# Mutating a nanobody against a Pseudomonas Imm45 family immunity protein

This site on an Imm45 family immunity protein from Pseudomonas mixes nonpolar side chains and exposed loop backbone with a lysine and a glutamate. A binder has to cover the greasy parts while compensating any polar group that it takes out of water.

Target sequence: MDVRRKLVDIKSEVVERGNVLTVSGSKSYEGKVDFMVFETGMSDRPYGLIVSSGYKAGLILAYLPPSSARTRGGIDRKWLIEEWSKWVCPESDVRDVWWRPYYEAD

Starting nanobody: EVQLVESGGGLVQPGGSLRLSCAASGRNFDLLDVGWFRQAPGKGRELVASISYNGRRTYYPDSVEGRFTISRDNAKRMVYLQMNSLRAEDTAVYYCAAESIIFPPGEYRYWGQGTQVTVSS

This is the structural model for those sequences.
Amino acid sequence: MDVRRKLVDIKSEVVERGNVLTVSGSKSYEGKVDFMVFETGMSDRPYGLIVSSGYKAGLILAYLPPSSARTRGGIDRKWLIEEWSKWVCPESDVRDVWWRPYYEAD
Amino acid sequence: EVQLVESGGGLVQPGGSLRLSCAASGRNFDLLDVGWFRQAPGKGRELVASISYNGRRTYYPDSVEGRFTISRDNAKRMVYLQMNSLRAEDTAVYYCAAESIIFPPGEYRYWGQGTQVTVSS
Repeated sequence: MDVRRKLVDIKSEVVERGNVLTVSGSKSYEGKVDFMVFETGMSDRPYGLIVSSGYKAGLILAYLPPSSARTRGGIDRKWLIEEWSKWVCPESDVRDVWWRPYYEAD
Repeated sequence: EVQLVESGGGLVQPGGSLRLSCAASGRNFDLLDVGWFRQAPGKGRELVASISYNGRRTYYPDSVEGRFTISRDNAKRMVYLQMNSLRAEDTAVYYCAAESIIFPPGEYRYWGQGTQVTVSS
């Protein structure tokens, strides 16, 4: 059973640490890049996204502002969708971003 | 988005040297592999040097190997092309270009405006 959902279609209002966002670079190419949500421990940038697949895995893509964070934790999903182009990846359409809760071990 | 601006082109005699600079602005420059391309009149663009995001890997085609050196300074957001032993056939517009994080390696999505290099007596 495929548990992946588009980010815009998930029921949760929160995108949590360890969640994985999958982004395609080209409509005519199967290349995909994963970004994983992580906690930073910093109050002015409470969450970030790290490249979690491919040649550049391990490099930090973005540190997100305090307005991204919900009071009870996690990233506000609505904020992430609305601010995707500005804070995450202007080269991609957020409506084509896939979400899953975590990686499965091999 | 990344913006790139080249400088350092000019007129030089055969056997001379030039150093080209590429200044980057925008987010995430230190995540992007960078290449220098050139285009002579009536010809296609050709890659003449590339450097990985962390500076550890470089590539040069045979036509410039040993004469051109690419380097980068991520703290200053700069990439350089040192061109030595220049020849008439090196005359071209030189472009700095950068890859995107979400496209495959070898796909350069960001381009500067170019800087003219002319090697002439």

Every structure and effect described here comes from a computed assessment of the interface, not from measurement. Residues are numbered sequentially along each chain, without an antibody scheme. Each step mutates the best nanobody so far, called the template, and is compared with it.

1. Leu31Phe/Ser100Asn/Tyr110Arg changes a CDR1 leucine lying against target Leu59 and two CDR3 residues that hydrogen-bond to target Glu91. The variant ranks worse. It has no reliable placement on the target, so contacts cannot explain the result.

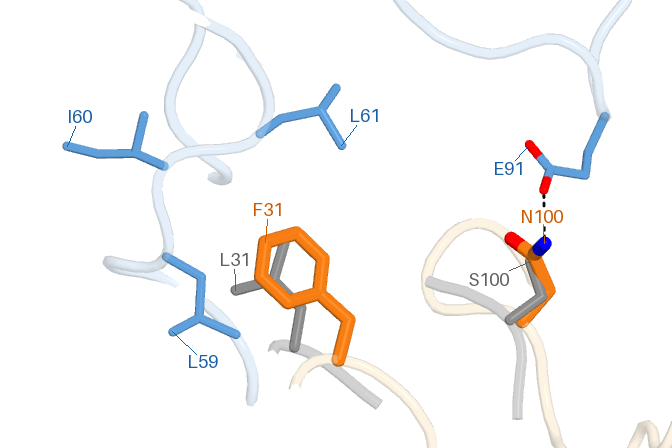
Leu31Phe/Ser100Asn near target Leu59, Ile60, Leu61 and Glu91, with old side chains gray, new ones orange and target residues blue. In every panel, a dashed line is a polar contact in that particular model; a bond that most other predictions lack is treated as absent in the text.

2. Leu31Tyr/Ile102Leu/Phe103His/Tyr110Phe revisits positions 31 and 110. It also replaces Ile102, which touches target Val23, Gly25, Cys89 and Glu91, and Phe103, which rests on target Gly25. The calculation disfavors the set and leaves its pose uncertain. One possible cost is that Phe110 has no hydroxyl to offer target Glu91.

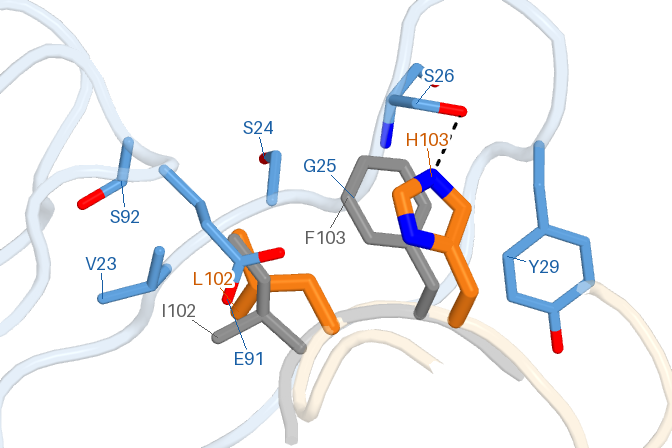
Ile102Leu/Phe103His near target Val23, Gly25, Tyr29 and Glu91.

3. Asn28Lys/Leu31Pro/Pro104Lys/Arg109Gln alters residues that respectively hydrogen-bond to the target's Leu61 backbone, touch its Leu59, touch its Tyr29 and graze its Glu91. This ranks far worse, with no dependable pose. Proline may distort the backbone at position 31, which hydrogen-bonds to target Lys56 in the template.

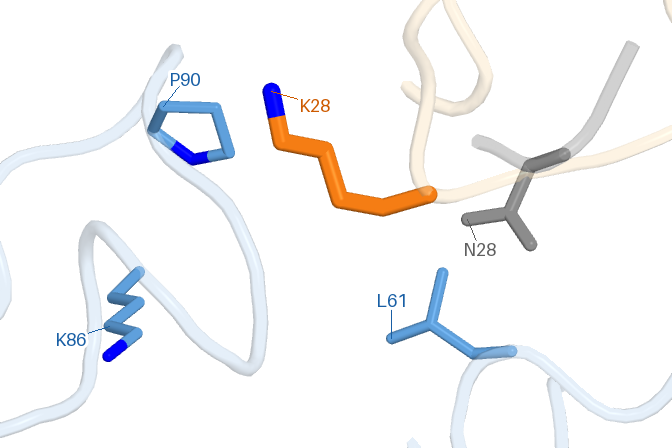
Asn28Lys, overlaid on the template's pose, near target Leu61, Lys86 and Pro90.

4. Asn28Asp/Tyr53Gly/Ser100Asn/Phe103Tyr replaces the CDR2 ring lying against target Tyr55, Lys56 and Leu59, along with the partners of target Leu61, Glu91 and Gly25. It is strongly disfavored. No clear complex emerges, though glycine could leave a gap where the ring sat.

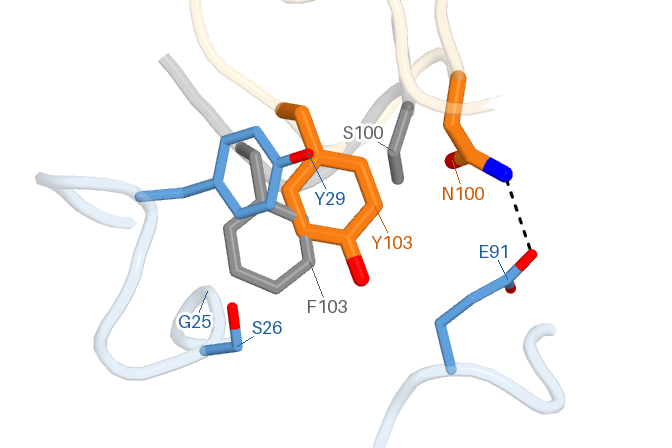
Phe103Tyr/Ser100Asn near target Gly25, Ser26, Tyr29 and Glu91.

5. Leu32Ile/Asp33Tyr/Ser100Pro/Phe103Leu changes residues that respectively brush the target's Lys56, hydrogen-bond to its Tyr55 and Glu91, and cover its Gly25. The result ranks far worse and cannot be placed with confidence. Losing two small hydrogen-bonding side chains may contribute.

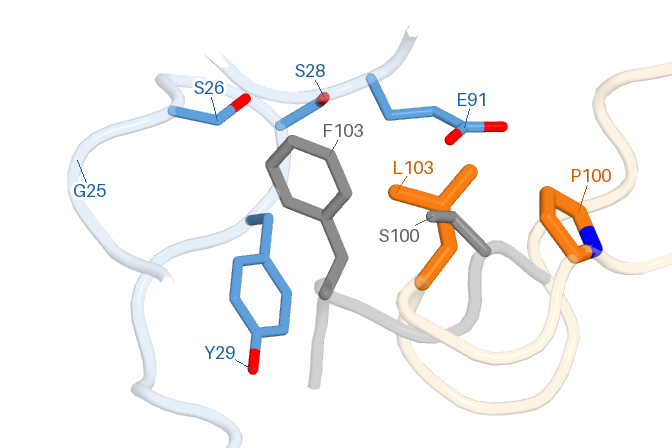
Phe103Leu/Ser100Pro near target Gly25, Ser26, Tyr29 and Glu91.

6. Arg27Leu/Asp30Gly/Tyr53Glu/Phe103Tyr spans all three loops. Arg27 hydrogen-bonds to the backbone of target Trp87 and Val88, Asp30 has no stable partner, and the two rings sit as described above. The variant ranks far better and becomes the template. Leu27 lies against target Trp87, Val88 and Pro90, and Tyr103 reaches target Gly31 as well as Gly25. Glu53 and Asp33 both form salt bridges with target Lys56, Asp33 giving up target Tyr55. Asn28 moves its hydrogen bond to the target's Val88 backbone, and Ile101 gains target Val51. Charge pairing and added nonpolar contact plausibly help, but no single mutation can take the credit.

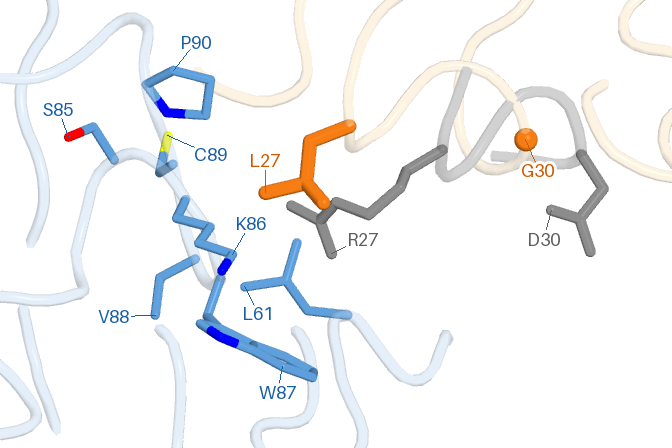
Arg27Leu/Asp30Gly near target Leu61, Trp87, Val88 and Pro90.

7. Leu31Arg/Ile101Val/Ile102Arg/Arg109Asp alters three aliphatic residues and an arginine with no steady partner. Leu31 touches target Leu59 and Leu61, Ile101 meets target Phe35, Val51 and Lys56, and Ile102 lies among target residues including Val23 and Cys89. The calculation strongly disfavors this set. No trustworthy pose results, but burying arginines on these partly nonpolar surfaces is probably costly.

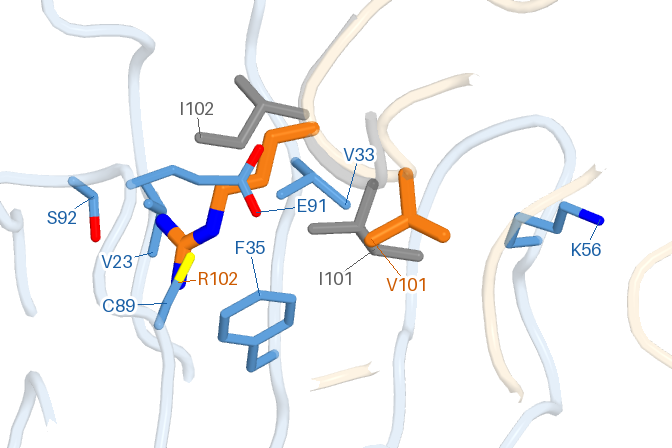
Ile102Arg/Ile101Val, overlaid on the template's pose, near target Val23, Phe35, Lys56 and Glu91.

8. Leu27Arg/Asn28Thr/Glu53Tyr/Ile101Ser changes both CDR1 residues touching target Val88, the glutamate paired with target Lys56, and the isoleucine on target Phe35 and Val51. It ranks far worse, and its geometry is unresolved. Reduced nonpolar contact and a missing charge pair are plausible causes.

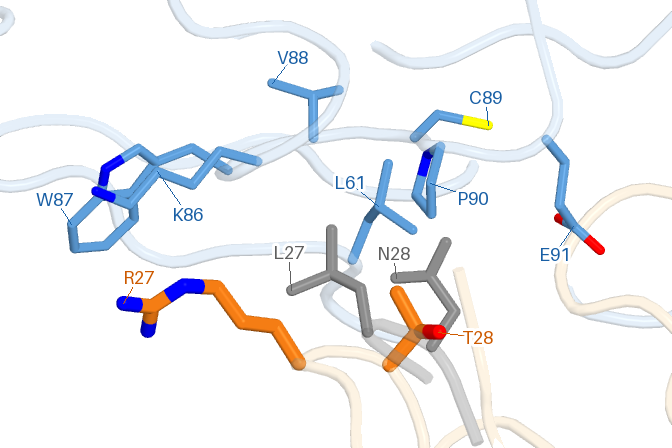
Leu27Arg/Asn28Thr near target Leu61, Trp87, Val88 and Pro90.

9. Leu27Arg/Ile101Ser/Tyr103Leu repeats two of those mutations and removes the ring over target Gly25 and Gly31. This also ranks far worse, without a convincing pose. Asn28 and Glu53 are retained, so keeping them is not enough to offset these changes.

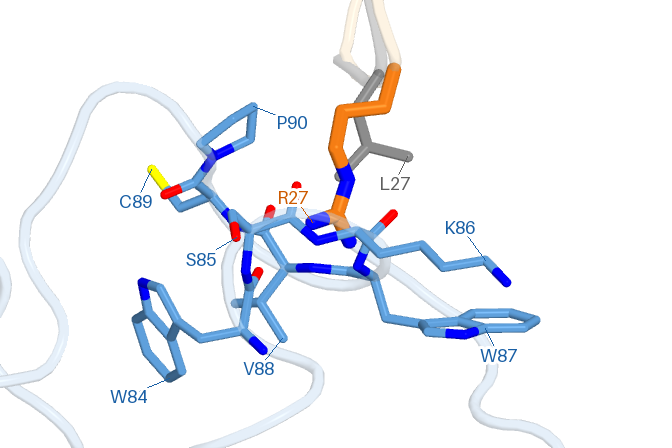
Leu27Arg, overlaid on the template's pose, near target Trp87, Val88 and Pro90.

10. Leu32Glu/Asp33Glu/Glu53Val/Ile101Leu changes residues surrounding target Lys56, including both of its salt-bridge partners. The set is strongly disfavored. No reliable structure shows why, although the placement of acidic groups may matter more than their mere presence nearby.

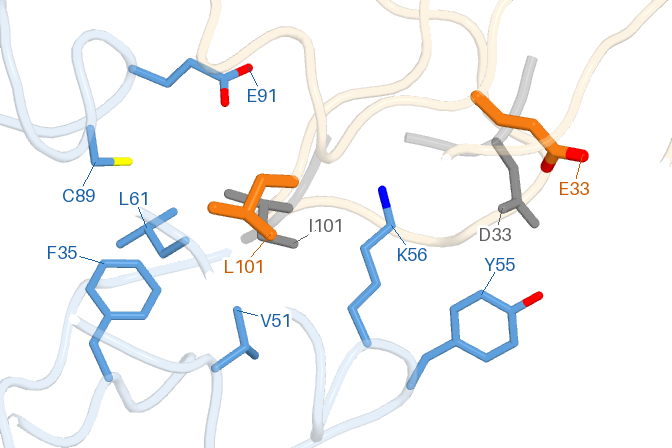
Ile101Leu/Asp33Glu near target Phe35, Val51, Tyr55 and Lys56.

11. Leu27Arg/Glu53Tyr/Tyr103Phe/Arg109His restores the starting residues at positions touching target Pro90, Lys56 and Gly31, and changes the unengaged Arg109. It ranks far worse. Arg27 hydrogen-bonds to the target's Lys86 backbone and touches its Trp87, Tyr53 rests on target Tyr55 and Leu59 with no salt bridge, and Phe103 keeps only target Gly25. His109 just grazes target Glu91. Gly30 is still present, suggesting that it does not explain step 6 by itself.

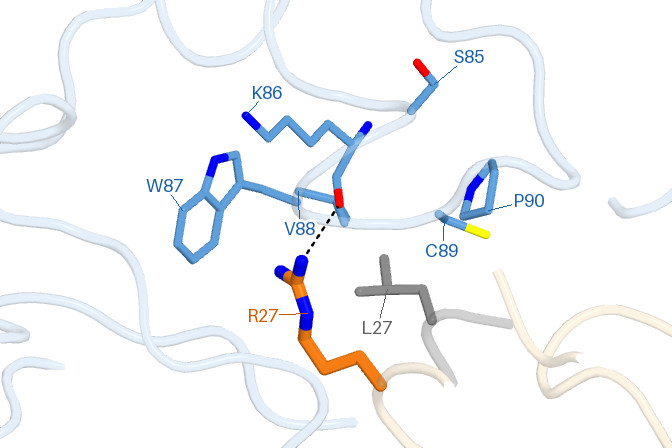
Leu27Arg near target Lys86, Trp87, Val88 and Pro90.

12. Leu27Tyr/Asn28Ile/Pro105Val changes the pair beside target Val88 and a CDR3 proline resting on target Tyr55. The calculation strongly disfavors it and settles on no firm pose. Isoleucine cannot reproduce the asparagine's side-chain hydrogen bond, which may be part of the cost.

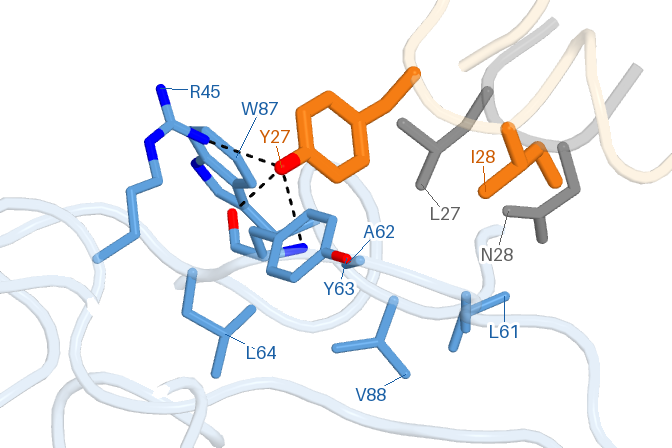
Leu27Tyr/Asn28Ile near target Leu61, Tyr63, Trp87 and Val88.

13. Asn28Ala/Glu53Phe/Ile102Leu/Tyr103Leu replaces polar partners of target Val88 and Lys56, plus both residues covering target Gly25. The variant ranks far worse. Ala28 loses the hydrogen bond, and Phe53 retains only target Leu59. Leu102 loses target Cys89 and Glu91, and its backbone hydrogen bond slips from target Lys32 to Gly31. Leu103 moves to target Tyr29 and Glu30. These changes apparently outweigh a new salt bridge from binder Glu99 to target Lys56.

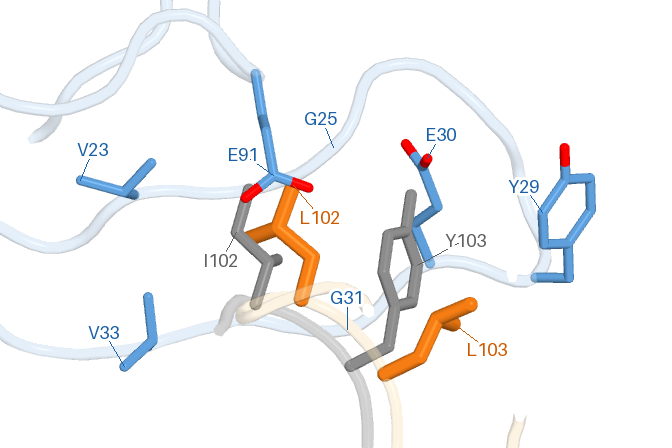
Ile102Leu/Tyr103Leu near target Val23, Gly25, Tyr29, Glu30 and Gly31.

14. Asn28Thr/Glu53Tyr/Ile102Leu changes the same partners of target Val88, Lys56 and Gly25 but leaves Tyr103 alone. It too is strongly disfavored. Thr28 hydrogen-bonds to target Glu91, Tyr53 touches target Leu59, and Glu99 again pairs with target Lys56. Leu102 again loses target Cys89 and the backbone bond to target Lys32, hinting that isoleucine's branching fits this spot better.

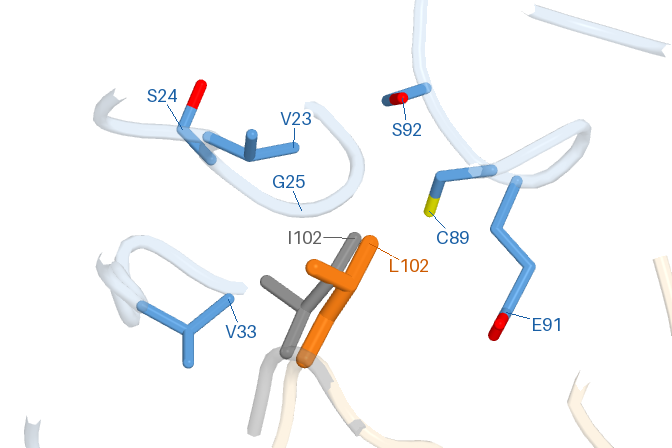
Ile102Leu near target Val23, Gly25, Cys89 and Glu91.

15. Glu53Gln/Pro105Tyr/Arg109Trp neutralizes a partner of target Lys56, replaces the proline on target Tyr55, and puts a ring at a position lacking steady contact. The calculation favors it, and it becomes the template. Tyr105 keeps target Tyr55, while Trp109 gains target Tyr29. Gln53 stays on target Leu59 as Glu99 takes up the salt bridge. Leu27 leaves its nonpolar patch for target Glu91, and Asn28 adds target Leu61. The aromatic contacts may supply the gain while the lysine stays paired, though the mutations are not tested separately.

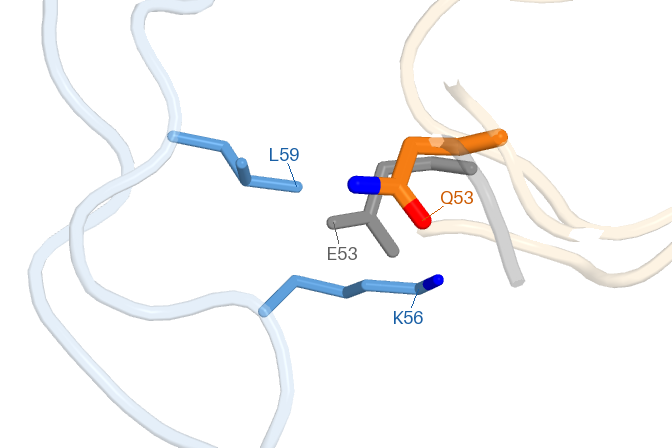
Glu53Gln near target Lys56 and Leu59.

16. Leu27Phe/Leu31Ile/Tyr110Trp changes two residues touching target Glu91 and the leucine on target Leu59 and Leu61. It ranks worse, so the template stands. Phe27 and Trp110 both touch target Glu91, but the hydrogen bond from position 110 disappears, and Ile31 loses target Leu61. Either loss could contribute.

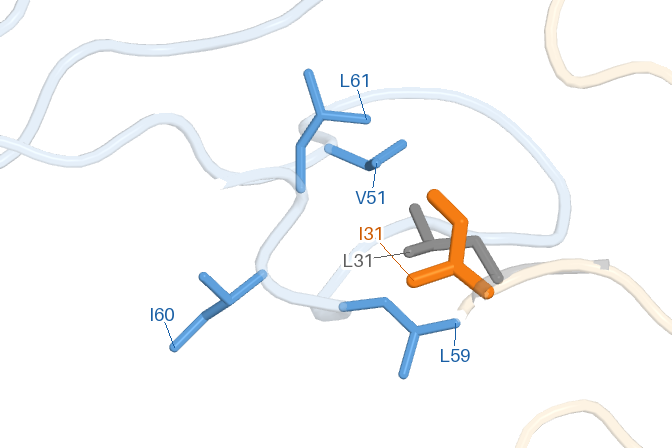
Leu31Ile near target Val51, Leu59, Ile60 and Leu61.

The best design comes from step 15 and carries Arg27Leu/Asp30Gly/Tyr53Gln/Phe103Tyr/Pro105Tyr/Arg109Trp. It ranks far better than the start, and its interface is predicted with moderate confidence.

Final sequence: EVQLVESGGGLVQPGGSLRLSCAASGLNFGLLDVGWFRQAPGKGRELVASISQNGRRTYYPDSVEGRFTISRDNAKRMVYLQMNSLRAEDTAVYYCAAESIIYPYGEYWYWGQGTQVTVSS

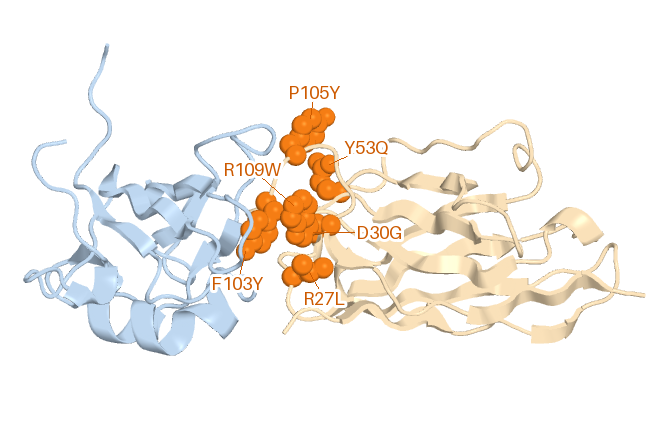
The final complex, with the target pale blue, the binder pale orange and side chains that differ from the start as orange spheres.

The predictions favor a binder that satisfies both of the site's central charges: acidic Asp33 and Glu99 for target Lys56, and the hydroxyls of Ser100 and Tyr110 for target Glu91. Around these, they favor aliphatic Leu31 on target Leu59 and Leu61, isoleucines at 101 and 102, and Asn28 bonded to target backbone. The preferred design also has leucine at 27, glutamine at 53 (where glutamate serves too), and aromatic rings at 103, 105 and 109 against the target's Gly25, Tyr55 and Tyr29. Combinations that put charge or proline at 31, serine at 101, or arginine or leucine at 102 are disfavored, as are those that replace Asn28, remove the hydroxyls or return a ring to 53. Because every step combines mutations, each single-position preference remains an inference.